# Reading the interface between a minibinder and the BOA6 carrier domain

The starting design is an 84-residue minibinder that rests mainly by its third helix against the carrier domain of BOA6, a reducing polyketide synthase from Botryotinia fuckeliana. Every structure and binding outcome here comes from computation, and none has been measured.

Target: DEVLGVMQKCFAKQLELILQADSGSIDESAPLTQLGIDSLIAVEIRSWFLKEAGVSLPVLKILGGAAAKDLCELACEEY

Starting binder: SISMKDVAREAAEDAVKEYLLKNLDNVEEIGEDVGEVVFDKYKNNPNFDVSGVPPPGASEEEILDTFKALVVAFAAMRIIEANQ

Structure prediction before any mutation:
């Protein structure tokens, strides 16, 4: 899906900025909690999806073991 | 052979996981309610500093929304850490 692909690329770039990770180093299938996000970062991610896609993702989904790919898929279903 | 005791232990782990997930869902609703009440106490306090909250140039409604998300996220992390 073209929308999903664009969203995945944009979110990966956002995660690189938030986590100060090298370009292309984010494993989109790894749980975000494994990548080291905390409560503040989880809220930043929620705000990003709300601002950029108009979708309100619950912080519990973000903290509950979802991967970046999973969040993008959820956001696209609501888009 | 498949031990009945081992199967029961594995099923018990599944039941515990379901219980923990159910409690996390409850904390979202409770955290949002508590967040709204607490925010109402502070929103007119001139010393209440909302700078550094992540939303872009936010209205009161947007600040409240973010505050509730923070309360839920902090509470959820405390529960997750307590169950490890």
């Amino acid at each position: 899906d073209e929308v999903l692909g664009v969203m995945q690329k944009c979110f990966a770039k956002q995660l690189e900025l938030i986590l100060q990770a090298d370009s292309g180093s984010i494993d989109e299938s790894a749980p975000l909690t494994q990548l080291g996000i905390d409560s503040l970062i989880a809220v930043e991610i929620r705000s990003w999806f709300l601002k950029e896609a108009g979708v309100s993702l619950p912080v519990l989904k973000i903290l509950g073991g979802a991967a970046a790919k999973d969040l993008c898929e959820l956001a696209c279903e609501e888009y | 052979s498949i031990s009945m005791k081992d199967v029961a232990r594995e099923a018990a782990e599944d039941a515990v996981k379901e219980y923990l997930l159910k409690n996390l869902d409850n904390v979202e609703e409770i955290g949002e309610d508590v967040g709204e009440v607490v925010f109402d106490k502070y929103k007119n306090n001139p010393n209440f500093d909302v700078s550094g909250v992540p939303p872009p140039g936010a209205s009161e409604e947007e600040i409240l929304d973010t505050f509730k998300a923070l309360v839920v996220a902090f509470a959820a992390m405390r529960i997750i850490e307590a169950n490890q």

Along binder helix 3, D65 forms a salt bridge with target R46, A69 lies against target V43 and R46, and L70 shares V43. Binder V72 and A73 cover target V59, and A73 also makes a backbone hydrogen bond to target S39. Binder F74 and M77 flank that serine, reaching target L40 and L63 respectively. From helix 2, binder V27 meets target L60.

Each round makes swaps in the template, meaning the best binder so far, and is judged against it.

## Round 1: A69K/L70F

Binder A69 and L70 both touch target V43, and A69 also meets R46. Enlarging both is expected to hurt, and the variant has no reliable docked position. Lysine would bring a positive charge near the arginine and phenylalanine might crowd the valine, so either could be responsible.

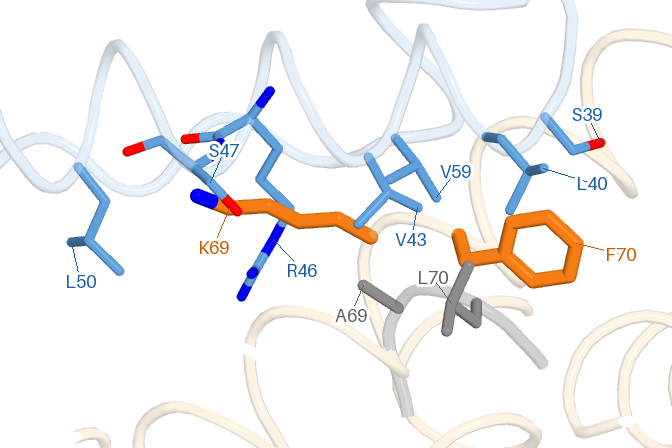
A69K/L70F laid onto the template's pose near target L40, V43 and R46, with old side chains gray, new ones orange and target residues blue. The close-ups each come from a single predicted structure, whose polar contacts are dashed; a bond that most other predictions lack is treated as absent in the text.

## Round 2: V53I/A69N

Binder V53 is a loop residue with no consistent contact, while A69 sits against target V43 and R46. The pair is expected to leave binding about the same. I53 reaches target L40, V43 and E44, and N69 hydrogen-bonds to R46 and touches V59. An amide oxygen suits arginine's hydrogen-bond donors, but the new contacts bring no net gain here.

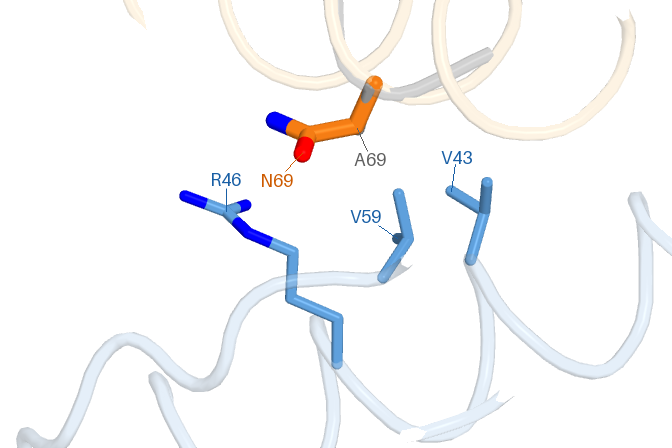
A69N with target V43, R46 and V59.

## Round 3: D65N/A76K

Binder D65 supplies the salt bridge to target R46, and A76 just grazes target L60 and L63. This combination is expected to hurt. The model cannot place it with confidence, plausibly because asparagine gives up the charge pairing or because lysine is poorly suited to a pair of leucines.

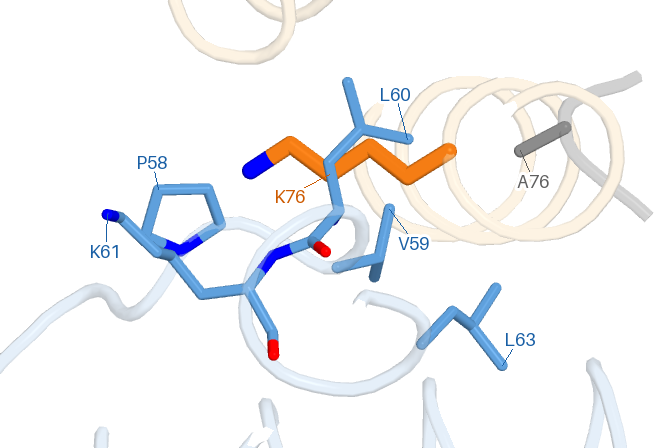
A76K overlaid on the template's pose, near target V59, L60 and L63.

## Round 4: P54A/M77E

Binder P54 has no regular partner on the target, whereas M77 lies against target S39 and L63. Changing them is expected to hurt, and no dependable complex emerges. Trading a flexible hydrophobic side chain for a carboxylate beside leucine is the likelier cause, though removing proline could also loosen the loop.

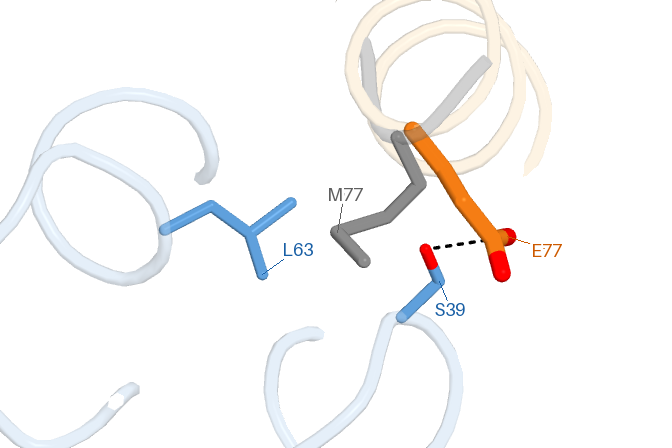
M77E beside target S39 and L63.

## Round 5: L24I/V27I

Binder L24 skims target L60, and V27 sits more firmly on it. These swaps are expected to make little difference. I27 keeps the contact while I24 drifts out of touch, suggesting that this edge accepts modest changes among aliphatic side chains.

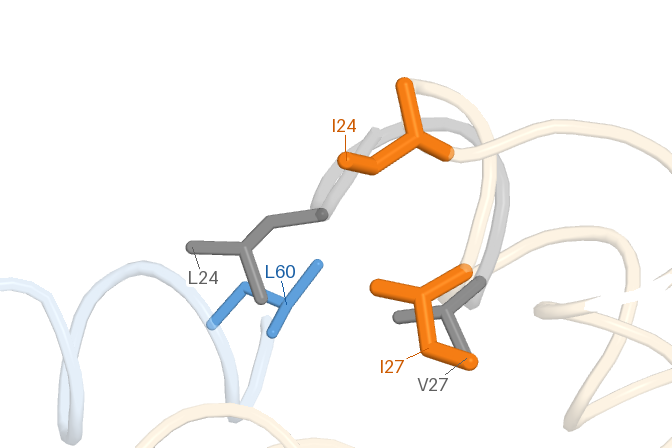
L24I/V27I around target L60.

## Round 6: D65N/A69V

Both binder residues engage target R46, D65 through charge and A69 through close contact that extends to V43. The swaps are expected to hurt, leaving the docking uncertain. D65N has now appeared in two setbacks, which fits a need for the salt bridge, but branched valine may also sit poorly in alanine's place.

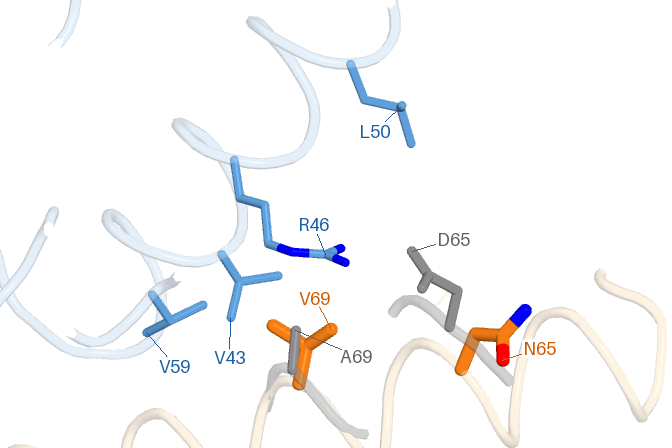
D65N/A69V near target V43, R46, L50 and V59.

## Round 7: E28K/A69W

Binder E28 brushes target P58 and L60, and A69 faces V43 and R46. Reversing the charge of one and enlarging the other is expected to hurt. No convincing arrangement is found. Tryptophan probably needs more room than alanine leaves, although the lysine's share is unknown.

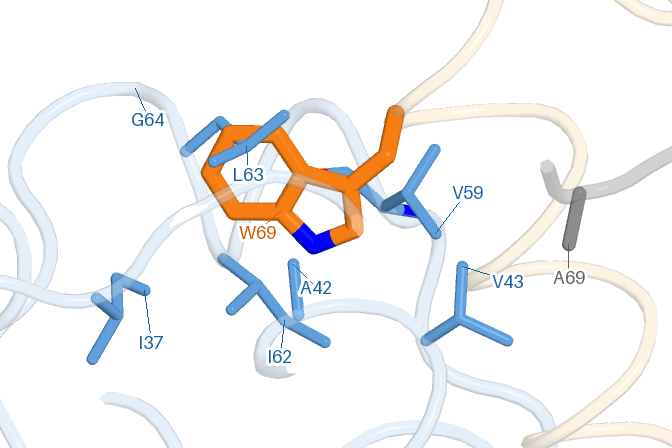
A69W superimposed on the template's pose among target residues including A42, V43, V59 and I62.

## Round 8: E28M/V72I

Binder E28 lies at the fringe by target P58 and L60, while V72 rests on V59. The two swaps are expected to hurt, and the binder's placement becomes unreliable. Even one extra carbon may disturb the fit at 72. Alternatively, the glutamate lost in both this round and the previous one may matter more than its light contacts suggest.

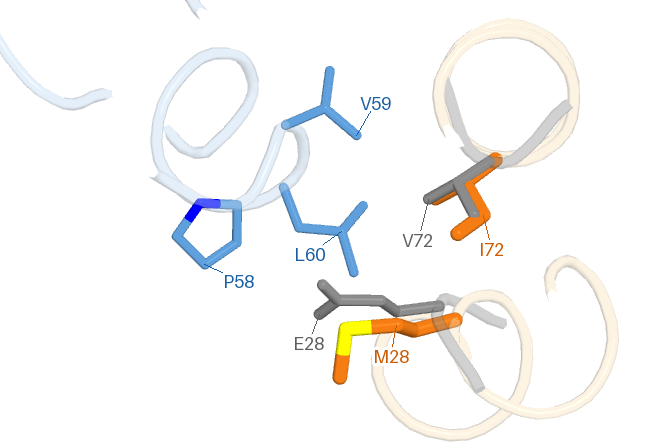
E28M/V72I with target P58, V59 and L60.

## Round 9: P56V/A69V

Binder P56 is in a loop without lasting target contact, and A69 adjoins target V43 and R46. Putting valine at both is expected to hurt. Again there is no trustworthy pose. This second setback with A69V suggests that branching close to the backbone is awkward here, though the lost proline could contribute.

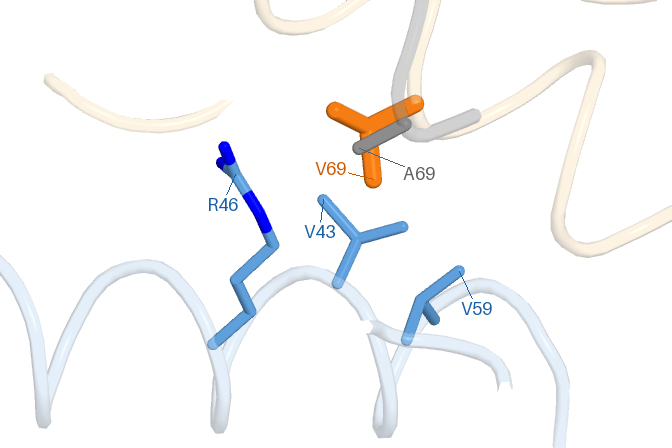
A69V next to target V43, R46 and V59.

## Round 10: A69E/I80V

Binder A69 contacts target V43 and R46, and I80 makes only glancing contact with L63. This pairing is expected to hurt, with no well-defined binding mode. Glutamate might seem a natural partner for arginine, but it would also put a charge near target V43 and binder D65. The effect of trimming I80 cannot be separated out.

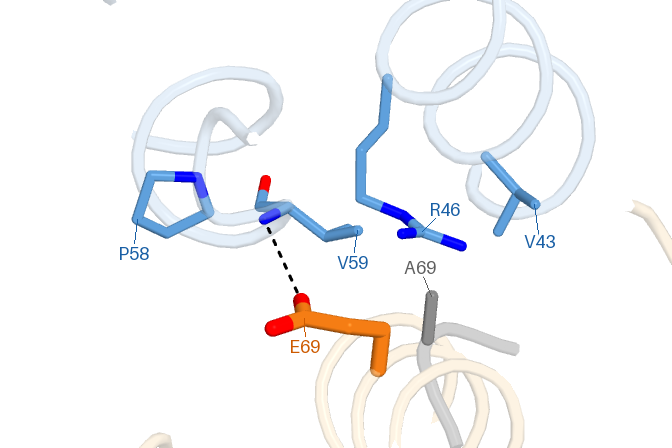
A69E amid target V43, R46, P58 and V59.

## Round 11: N23S/A69N

Binder N23 is a loop residue that stays clear of the target, while A69 meets target V43 and R46. Together the swaps are expected to help a great deal, and this variant becomes the template.

S23 also stays clear. N69 hydrogen-bonds to target R46 and lies against both it and V59, while target L40 gains binder V53 as a neighbor and loses F74. A compact, neutral amide plausibly suits this partly polar spot. Still, A69N brought no gain alongside V53I in round 2, so the credit belongs to the pair, and serine may act indirectly through the loop's shape.

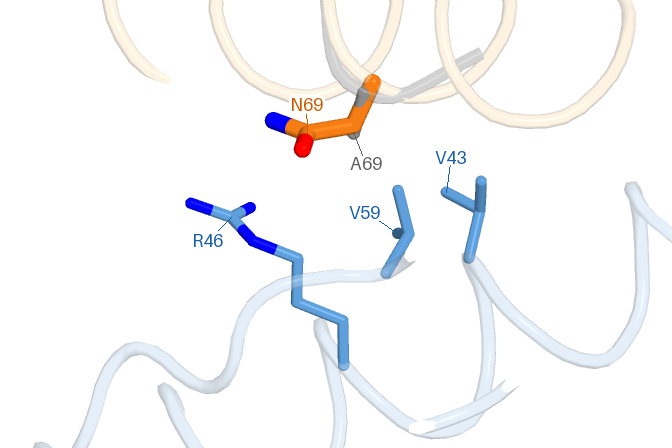
A69N alongside target V43, R46 and V59.

## Round 12: V27I/V72L

In the current template, binder V27 touches target L60, and V72 touches V59 and L60. Enlarging both is expected to hurt badly, and a credible docking is lost. V27I was tolerated in round 5, whereas both larger residues at 72 have accompanied setbacks. That points toward a tight space suited to valine.

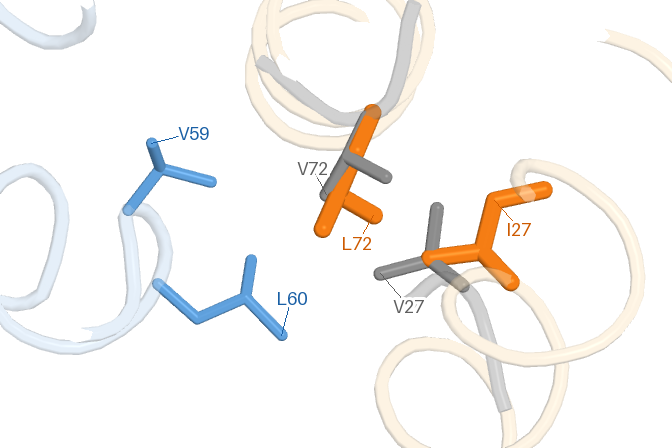
V27I/V72L by target V59 and L60.

## Round 13: R9E/P54M

Neither binder R9, in helix 1, nor P54, in the loop, has a persistent target contact. Replacing them is expected to help, and both swaps join N23S/A69N in the template. The new residues make no steady contact either, and binder N69 loses touch with target V59, so the contacts do not explain the gain.

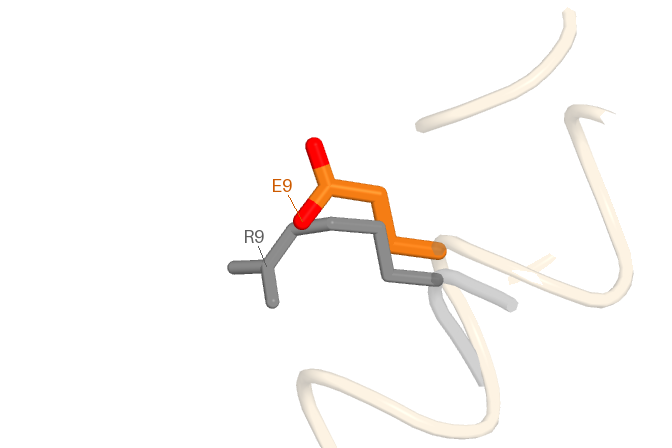
R9E, with no target residue close enough to be drawn.

## Round 14: L70M/A76L

Binder L70 now spans target L40 and V43, and A76 lightly touches L60 and L63. The change is expected to hurt severely. Although both replacements are hydrophobic, the complex cannot be modelled with confidence. Leucine may be too bulky at 76, or methionine may fail to reproduce leucine's shape at 70.

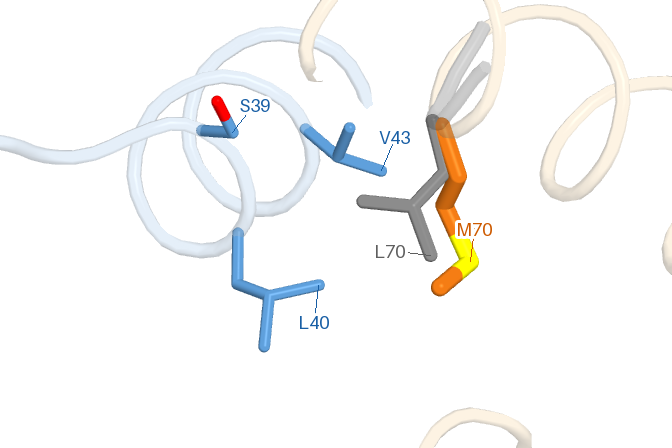
L70M near target S39, L40 and V43.

## Round 15: K17E/V53I

Binder K17, in helix 1, has no stable contact, while V53 leans on target L40. The swaps are expected to have essentially no effect, so the template stays. E17 remains out of contact and I53 keeps L40, suggesting that the loop has room for either aliphatic residue.

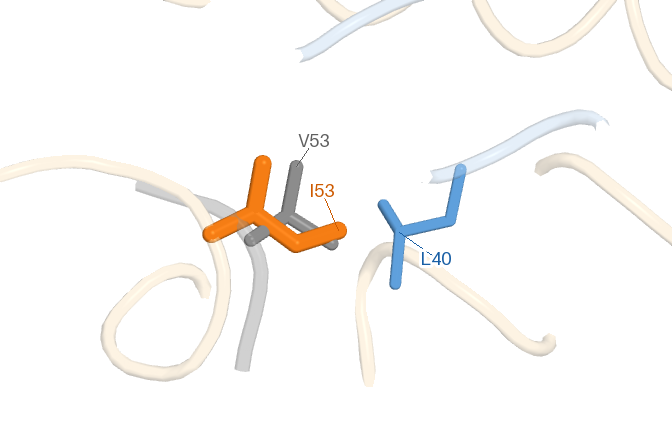
V53I with target L40.

## Round 16: L70K/F74W

Binder L70 covers target L40 and V43, and F74 sits beside S39. This pair is expected to hurt greatly, with no secure placement on the target. Lysine would carry charge into a hydrophobic contact, and tryptophan's larger ring could crowd the serine.

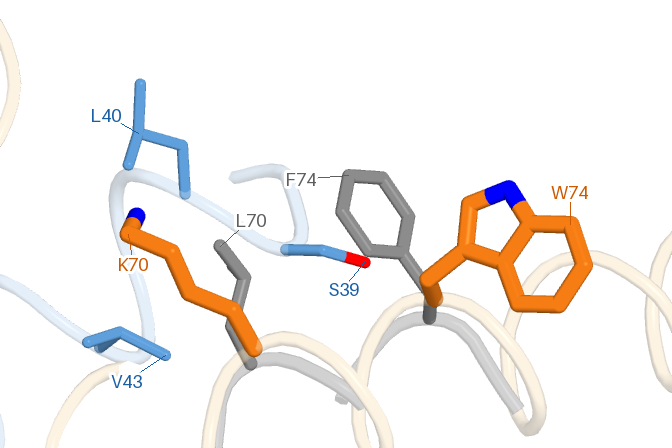
L70K/F74W laid over the template's pose by target S39, L40 and V43.

## Round 17: L70D/A76W

Binder L70 fits against target L40 and V43, while A76 is at the margin of L60 and L63. These swaps, too, are expected to hurt badly, and the docking is unresolved. Aspartate is a poor match for aliphatic neighbors, and tryptophan may overfill the gap at 76. Every replacement at either position has come with a setback, though never as a lone swap.

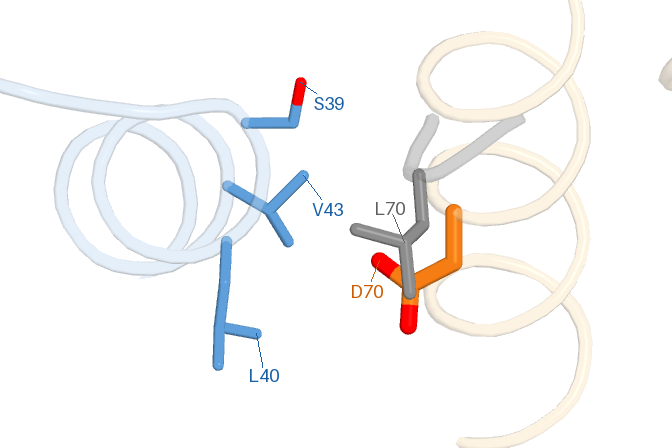
L70D placed on the template's pose near target S39, L40 and V43.

## The final design

The best design is the round 13 template, carrying R9E/N23S/P54M/A69N. It has a confidently modelled interface and is predicted to bind far better than the start.

Final binder: SISMKDVAEEAAEDAVKEYLLKSLDNVEEIGEDVGEVVFDKYKNNPNFDVSGVMPPGASEEEILDTFKNLVVAFAAMRIIEANQ

Of the four swapped residues, only N69 consistently touches the target. It lies against R46, although its earlier hydrogen bond is not evident in the final model. Binder K5 also reaches target L40.

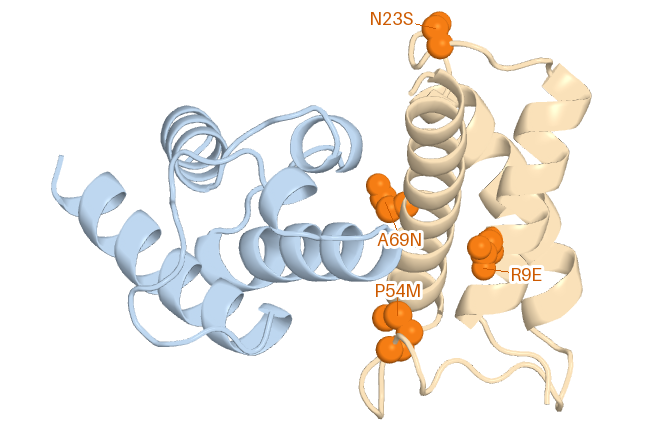
The final complex, with the target pale blue, the binder pale orange and the side chains that differ from the start as orange spheres.

## What this target wants from a binder

The predictions favor a closely fitting helix across a mostly hydrophobic patch, with a polar anchor at target R46. Opposite that arginine, they favor an acidic D65 and a compact, neutral residue at binder 69, with asparagine doing best in combination with S23.

The rest of the favored binder face has L70 on target L40 and V43, V72 on V59 and L60, a small A73 making the backbone hydrogen bond to S39, F74 beside S39, and M77 reaching L63. At the edges, binder 27 and 53 appear to accept valine or isoleucine against target L60 and L40 respectively.

Since all swaps came in pairs, the warnings are inferences. The models disfavor neutralizing binder D65, putting charge at 69, 70 or 77, using valine or tryptophan at 69, and enlarging 72, 74 or 76. Added hydrophobic bulk on this helix tends to accompany weaker predicted binding, so matching the available space looks like the safer guide.